# Reading a nanobody interface with a GIY-YIG protein

The target is a bacterial GIY-YIG domain-containing protein. The nanobody's site on it is largely helical, mixing charged side chains with exposed tryptophans, and has a strand along one edge.

Target sequence: MFYTYILASKRNGTLYIGVTNNLERRIYEHKNNLIPGFTLKYNIYLLVYYEQIPEINTAIKREKQLKKWNRKWKLDLIERVNPNWNDLSLNWIPASAGMTERENDNGIGF

Starting nanobody: QVQLQESGGGLVQPGGSLRLSCAASGFTDRFASNNWVRQAPGEGREWVSSIFSGDGDIYYADSVKGRFTIARDNVKNTLYLLMDSLKSDDTAVYYCARSAGFPSLNDDSPASWGQGTQVTVSS

Computed backbone of the complex, before any changes:
């Protein structure tokens, strides 16, 4: 399984578009400054959009098409699925961590 | 809410052709993907092809490239899959789906998929 993703520095900020076969590991690497280059230089770490794509060549083609879009189309895509520009990795429970969704308390035990 | 209905499946010989149709209702936007996904008995879902409403970008799985053609009629709001040079490996239930990007193959939501149409390729 492959992923095409968009990072942002902030709401309506600088955007980065990438492709990976392991989204959780790649976002961890970005956030921990393990990938030299553009995102490190401009502090671009918020995961604001991603797509699951079953084939690598399709994912690469999708990444290239998204990079060709003007900025307005990229912002509109993000806001269609993530209007509040949430960091989508924060709601994320990695399988390697063995954790599950914690909204189990029904909001009562807070 | 989008409602989807597939048709056009059937029994064909290897090397034959079929045209699948998917009638859709409901609102769409330029970021909507229009997708064909198939599932053979006892197997997981396999993505087949997509066409995006806005930029018209078309994508094919490697297994169908050069044999299948996806098309959309915006006036009738109908998605098509023209299947040529059919092989026994193409035997499956074919579903259409509409989503905000490439479809999640593990989404079991009833509103995500049509009912499916059976394609059987047998000598």
């Amino acid at each position: 399984m492959f992923y095409t993703y968009i990072l942002a520095s902030k709401r309506n900020g600088t955007l980065y578009i990438g492709v990976t076969n392991n989204l959780e590991r790649r976002i961890y690497e970005h956030k921990n400054n393990l990938i030299p280059g553009f995102t490190l230089k401009y502090n671009i770490y918020l995961l604001v959009y991603y797509e699951q794509i079953p084939e690598i060549n399709t994912a690469i083609k999708r990444e290239k098409q998204l990079k060709k879009w003007n900025r307005k189309w990229k912002l509109d895509l993000i806001e269609r699925v993530n209007p509040n520009w949430n960091d989508l990795s924060l709601n994320w429970i990695p399988a390697s961590a063995g954790m599950t969704e914690r909204e189990n308390d029904n909001g009562i035990g807070f | 809410q989008v409602q989807l209905q597939e048709s056009g499946g059937g029994l064909v010989q290897p090397g034959g052709s079929l045209r699948l149709s998917c009638a859709a209702s409901g609102f769409t936007d330029r970021f909507a993907s229009n997708n064909w996904v198939r599932q053979a008995p006892g197997e997981g879902r396999e993505w087949v092809s997509s066409i995006f409403s806005g930029d018209g970008d078309i994508y094919y799985a490697d297994s169908v490239k050069g044999r299948f053609t996806i098309a959309r009629d915006n006036v009738k709001n109908t998605l098509y899959l023209l299947m040529d040079s059919l092989k026994s490996d193409d035997t499956a239930v074919y579903y259409c789906a509409r989503s905000a990007g490439f479809p999640s193959l593990n989404d079991d939501s009833p509103a995500s998929w049509g009912q499916g149409t059976q394609v059987t390729v047998s000598s």

Every structure and outcome here is a computed prediction, untested by experiment. Residues are numbered sequentially along each chain, without an antibody numbering scheme.

At the start, the binder's CDR1 loop sets Phe31 against target Trp69, Asp76, Leu77 and Arg80. CDR2 lies along the helix bearing target Thr58, Lys61, Arg62 and Gln65, while CDR3 and the framework reach toward target Ile53, Pro54 and Glu55.

## CDR1 and CDR2 against the helices

Problem: What does Gly54Ile, in the binder's CDR2, do?

Solution: It is predicted to improve binding. Glycine only grazes target Trp73, whereas isoleucine rests against both Trp69 and Trp73. Binder Phe31 also picks up Trp73, while binder Arg30 gives up its packing there, its salt bridge to target Asp76 and its proximity to the like-charged target Lys72. Covering the aromatic rings with a hydrophobic side chain probably accounts for the gain, and the edit is carried forward.

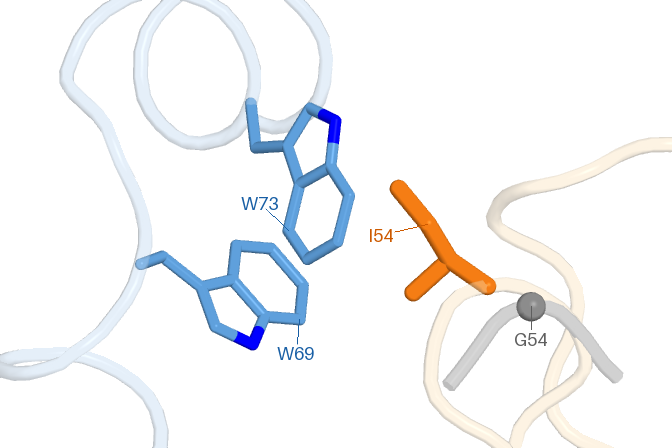
Gly54Ile beside target Trp69 and Trp73, with the old residue in gray, the new side chain in orange and target residues in blue. In every panel, a dashed line is a polar contact in that particular model; some don't hold up in repeat predictions, and the text doesn't count them.

Problem: How does Phe52Thr, in the same loop, compare with the best design so far?

Solution: Predicted affinity is lower. Phenylalanine lies against target Arg62, which the shorter threonine hardly reaches. Arginine's long stem and flat charged tip both pair well with aromatic rings, a likely reason to keep Phe52.

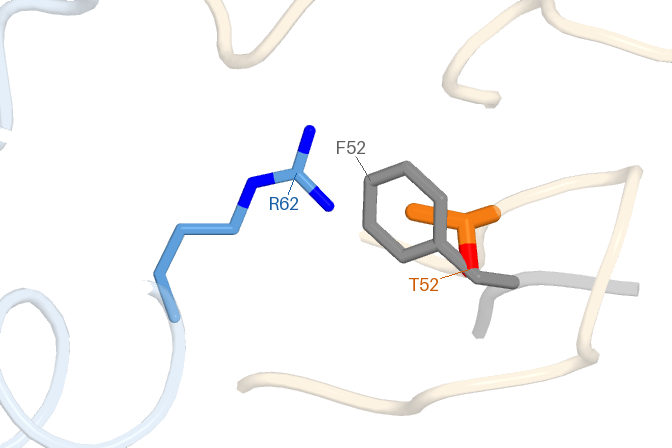
Phe52Thr next to target Arg62.

Problem: What follows from Arg30Gly in CDR1?

Solution: A large predicted loss follows, and the variant cannot be placed reliably on the target. Binder Arg30 only brushes target Trp73 at this stage, so its contacts do not explain the result. Glycine may loosen the loop, or the positive charge may matter at a distance. Arg30 stays.

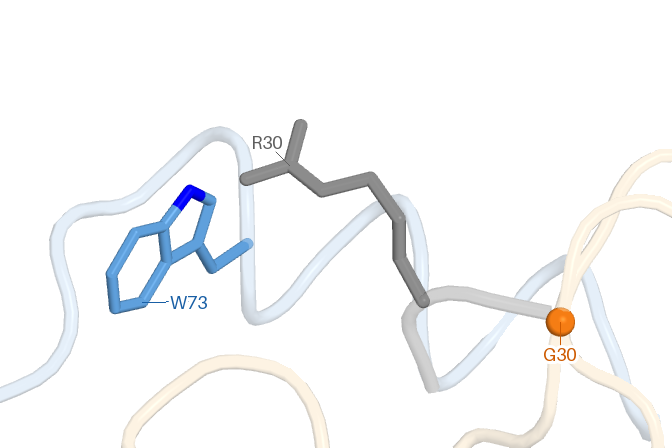
Arg30Gly near target Trp73, with the variant laid onto the earlier design's pose.

Problem: How does Tyr59Arg in CDR2 fare?

Solution: This variant is expected to be a much weaker binder. Tyrosine spreads across target Thr58, Lys61 and Arg62, while arginine yields no dependable binding arrangement. Replacing a ring with a positive charge beside two positive residues plausibly trades packing for repulsion, and the edit is dropped.

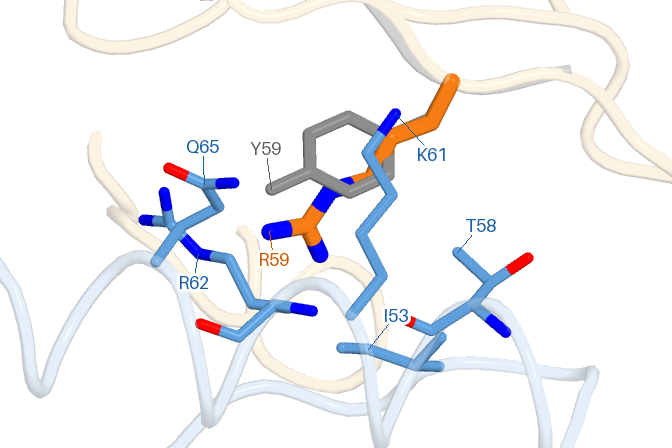
Tyr59Arg overlaid on the earlier design's pose, near target Thr58, Lys61 and Arg62.

## Around target Gln52 and Gln65

Problem: What is the effect of Ser104Tyr in CDR3?

Solution: Predicted binding is essentially unchanged. Tyrosine settles against target Gln52, which serine only skims, and binder Phe102 gains packing against target Glu51. Extra contact does not always bring a benefit, and Ser104 remains.

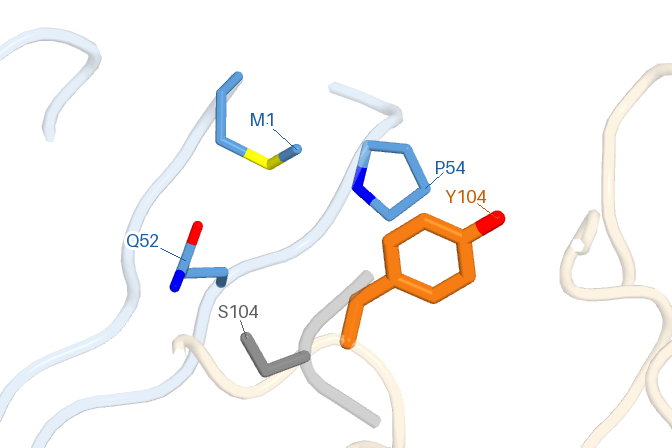
Ser104Tyr with target Met1, Gln52 and Pro54.

Problem: Where does Asp57Ser, in CDR2, leave the design?

Solution: Predicted affinity is higher. Both side chains lean on target Gln65, and binder Phe31 loses its packing against target Arg80, so the contacts offer no clear reason. One possibility is that a small neutral group sheds water more cheaply than a carboxylate, especially next to binder Asp55. Ser57 joins Ile54 in the best design so far.

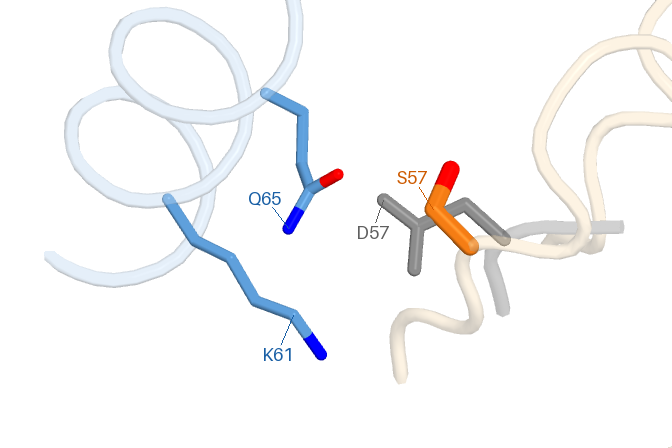
Asp57Ser beside target Lys61 and Gln65.

## Along CDR1

Problem: What happens with Asn34Met in the binder's CDR1?

Solution: Predicted binding is far weaker. Neither residue keeps a steady contact with the target, yet the binder shifts and its Ser57 comes away from target Gln65. The effect seems indirect: the longer, nonpolar methionine may disturb how the loops are supported. Asn34 is retained.

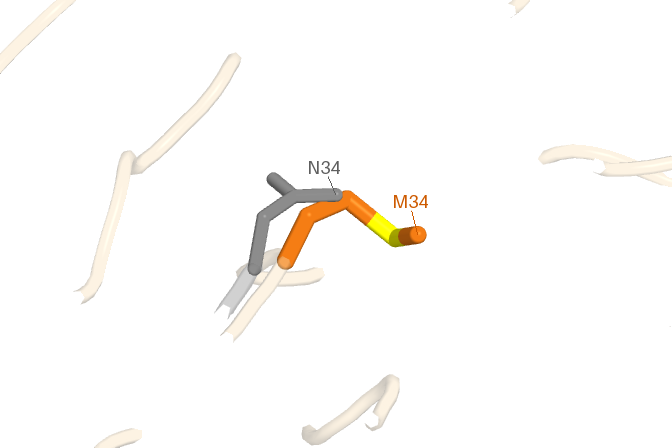
Asn34Met, with no target residue close enough to be drawn.

Problem: And what about Asp29Gly, earlier in that loop?

Solution: The edit is predicted to impair binding. Aspartate lies against target Arg80 and forms a salt bridge with it, while glycine makes no lasting contact. Binder Phe31 also loses its packing against target Trp73 and Asp76. The charge pair may help hold CDR1 in position, and Asp29 stays.

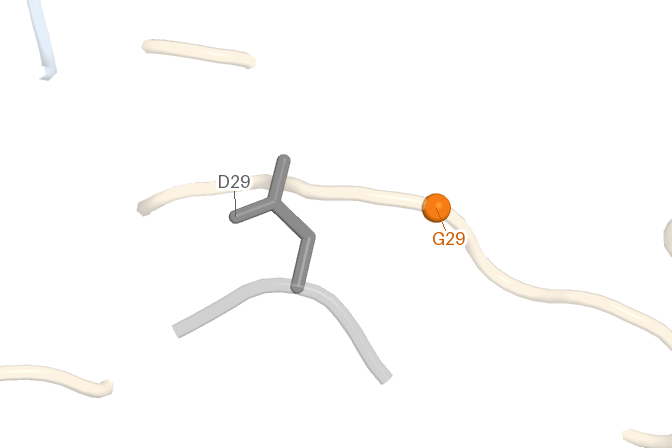
Asp29Gly, with the old binder laid onto the new pose and no target residue near enough to draw.

## The CDR2 face

Problem: How does Ile54Leu compare?

Solution: Predicted affinity is about the same. Leucine covers target Trp69 and Trp73 as isoleucine does, although binder Phe31 slips off Trp73. This patch appears to accept either shape of hydrophobic side chain. The design keeps Ile54.

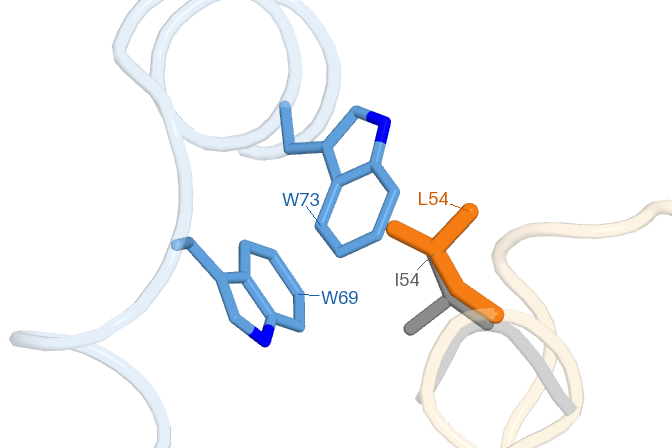
Ile54Leu against target Trp69 and Trp73.

Problem: What does Asp55Gly do at the next binder position?

Solution: It brings a large predicted loss. Aspartate touches target Trp69 and hydrogen-bonds to it, whereas glycine makes only glancing contact with Trp69 and Trp73. Binder Ile54 now meets target Asp76 and Arg80, but binder Asp29 loses its packing and salt bridge with Arg80, and binder Phe31 leaves Trp73. Removing one polar anchor seems to rearrange the surrounding interface, and the edit is set aside.

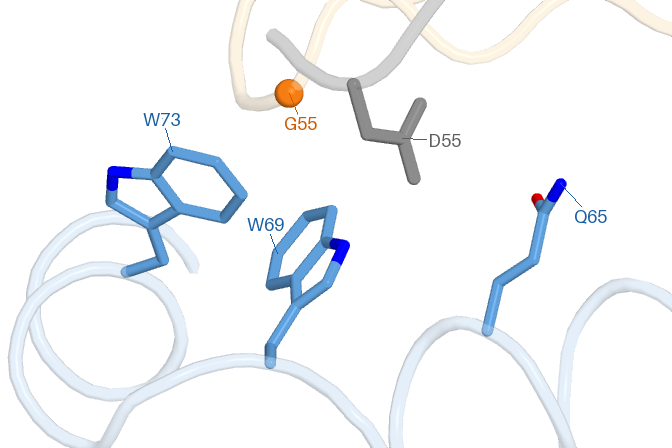
Asp55Gly with target Gln65, Trp69 and Trp73.

Problem: How does Asp55Met fare?

Solution: Predicted affinity is much lower, and no trustworthy placement emerges. Methionine offers bulk but is a poor hydrogen-bond acceptor, so it probably cannot replace aspartate's bond to target Trp69. The edit is not kept.

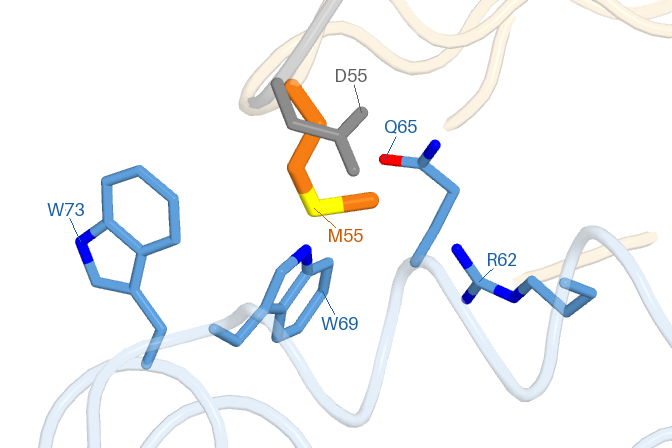
Asp55Met laid onto the earlier design's pose, near target Arg62, Gln65, Trp69 and Trp73.

Problem: What is the outcome of Asp55Asn?

Solution: This variant is also expected to be a far weaker binder, and its position on the target is uncertain. Asparagine is nearly the same size as aspartate and could in principle hydrogen-bond to target Trp69, but it has no charge. Together, these replacements suggest that the carboxylate itself matters, so Asp55 remains.

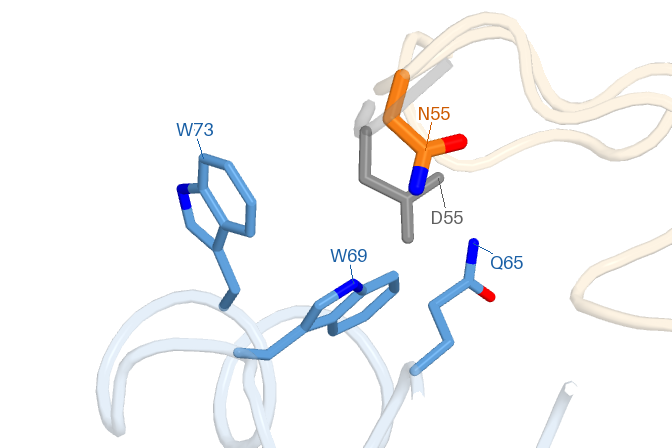
Asp55Asn near target Gln65, Trp69 and Trp73.

Problem: What comes of Tyr59Trp?

Solution: Predicted binding is weaker. Tryptophan keeps tyrosine's contacts with target Thr58, Lys61 and Arg62 and adds Gln65. Binder Asp55 and Ser57 gain hydrogen bonds to Gln65, and binder Phe102 reaches target Pro54. In exchange, binder Ile58 loses its backbone hydrogen bond to Lys61, framework Trp47 leaves Pro54, and Ser57 no longer packs against Gln65. The larger ring may unsettle a close fit, and Tyr59 stays.

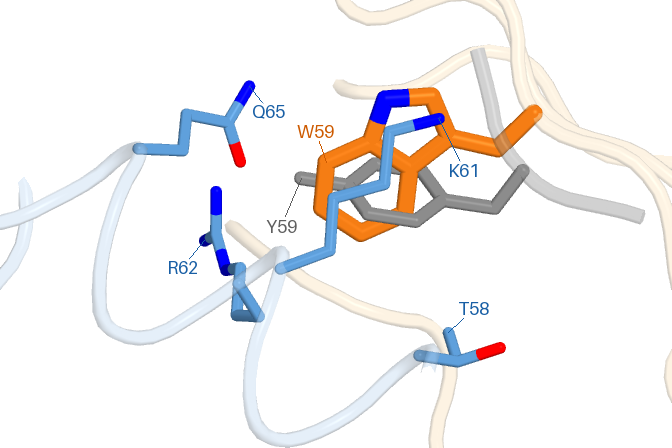
Tyr59Trp alongside target Thr58, Lys61, Arg62 and Gln65.

## CDR3 between strand and helix

Problem: What does the binder edit Asn106Gly change?

Solution: It makes little difference to predicted binding. Neither residue holds a steady target contact in this comparison, though binder Asp29 loses its packing against target Arg80. The position seems to tolerate glycine, but the edit is not carried forward.

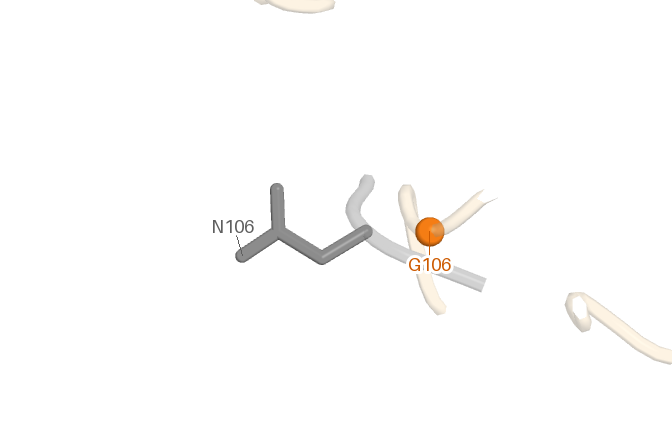
Asn106Gly, with no target residue within drawing distance.

Problem: How does the design respond to Ala100Ile?

Solution: The result is a predicted gain. Alanine sits at the limit of contact with target Tyr49, Glu51, Leu77, Arg80 and Val81, while isoleucine presses against Arg80 and Val81, probably filling spare room. Elsewhere, binder Arg30 meets target Asp76, binder Phe31 exchanges target Trp73 for Arg80, and binder Asp55 adds a hydrogen bond to target Gln65. Ile100 enters the best design so far.

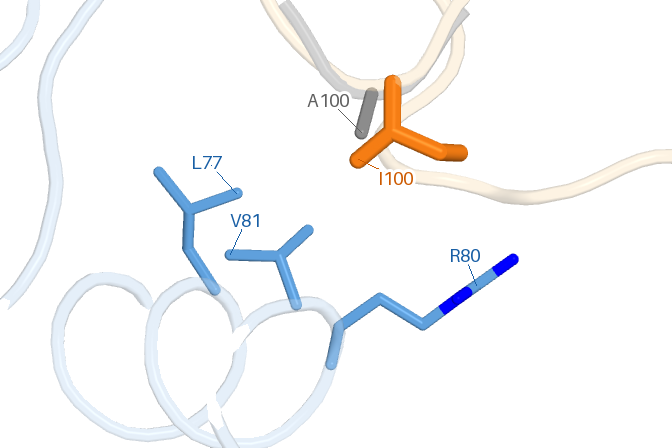
Ala100Ile with target Leu77, Arg80 and Val81.

Problem: What does Phe102Trp do in the same loop?

Solution: Predicted affinity holds roughly level. Both residues make a backbone hydrogen bond to target Glu51 and rest against Glu51, Ile53 and Thr58. Tryptophan swaps a contact with target Pro54 for one with Arg62, apparently an even trade, and Phe102 is kept.

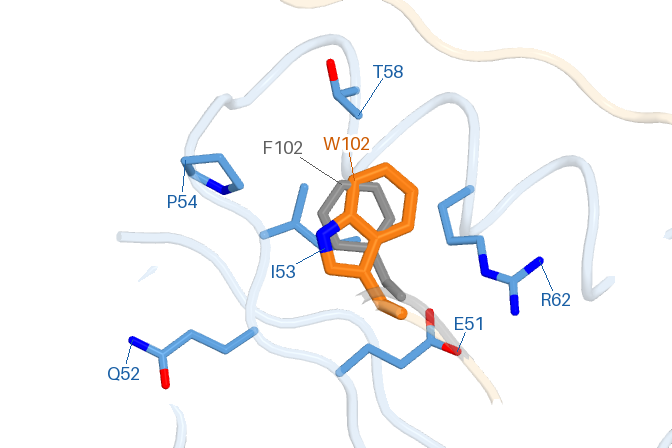
Phe102Trp among target Glu51, Ile53, Pro54, Thr58 and Arg62.

## The whole interface

The best design overall combines Gly54Ile, Asp57Ser and Ala100Ile. It is expected to be a much stronger binder than the start, and its interface is modelled with confidence.

Final nanobody: QVQLQESGGGLVQPGGSLRLSCAASGFTDRFASNNWVRQAPGEGREWVSSIFSIDGSIYYADSVKGRFTIARDNVKNTLYLLMDSLKSDDTAVYYCARSIGFPSLNDDSPASWGQGTQVTVSS

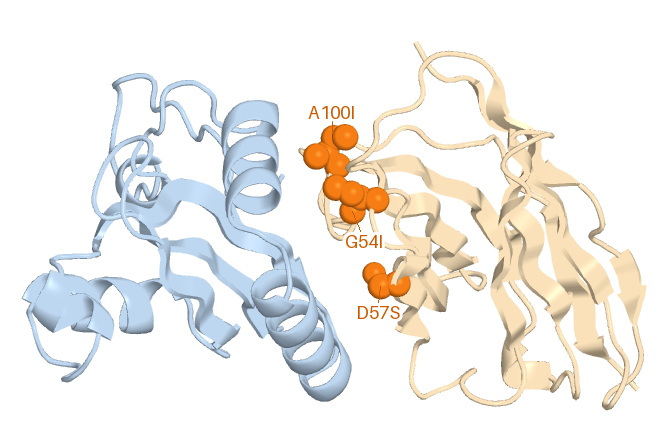
The whole final complex, with the target in pale blue, the binder in pale orange and side chains that differ from the start as orange spheres.

The predictions favor aliphatic bulk at two binder positions: isoleucine or leucine at 54, over target Trp69 and Trp73, and isoleucine at 100, against target Arg80 and Val81. Aromatic rings supply much of the remaining packing. Binder Phe31 spans target Trp69, Asp76, Leu77 and Arg80, binder Phe52 and Tyr59 lie along the helix around target Arg62, and either phenylalanine or tryptophan at binder position 102 covers the strand.

Among the binder's polar residues, the predictions favor Asp29 paired with target Arg80, Asp55 hydrogen-bonded to target Gln65 and Trp69, and neutral serine over aspartate at 57. They argue against removing the carboxylate at 29 or 55, shrinking Phe52 to threonine, or putting arginine or tryptophan at 59. They also disfavor glycine at 30 and methionine at 34, positions where a residue with little direct contact still appears to support the interface.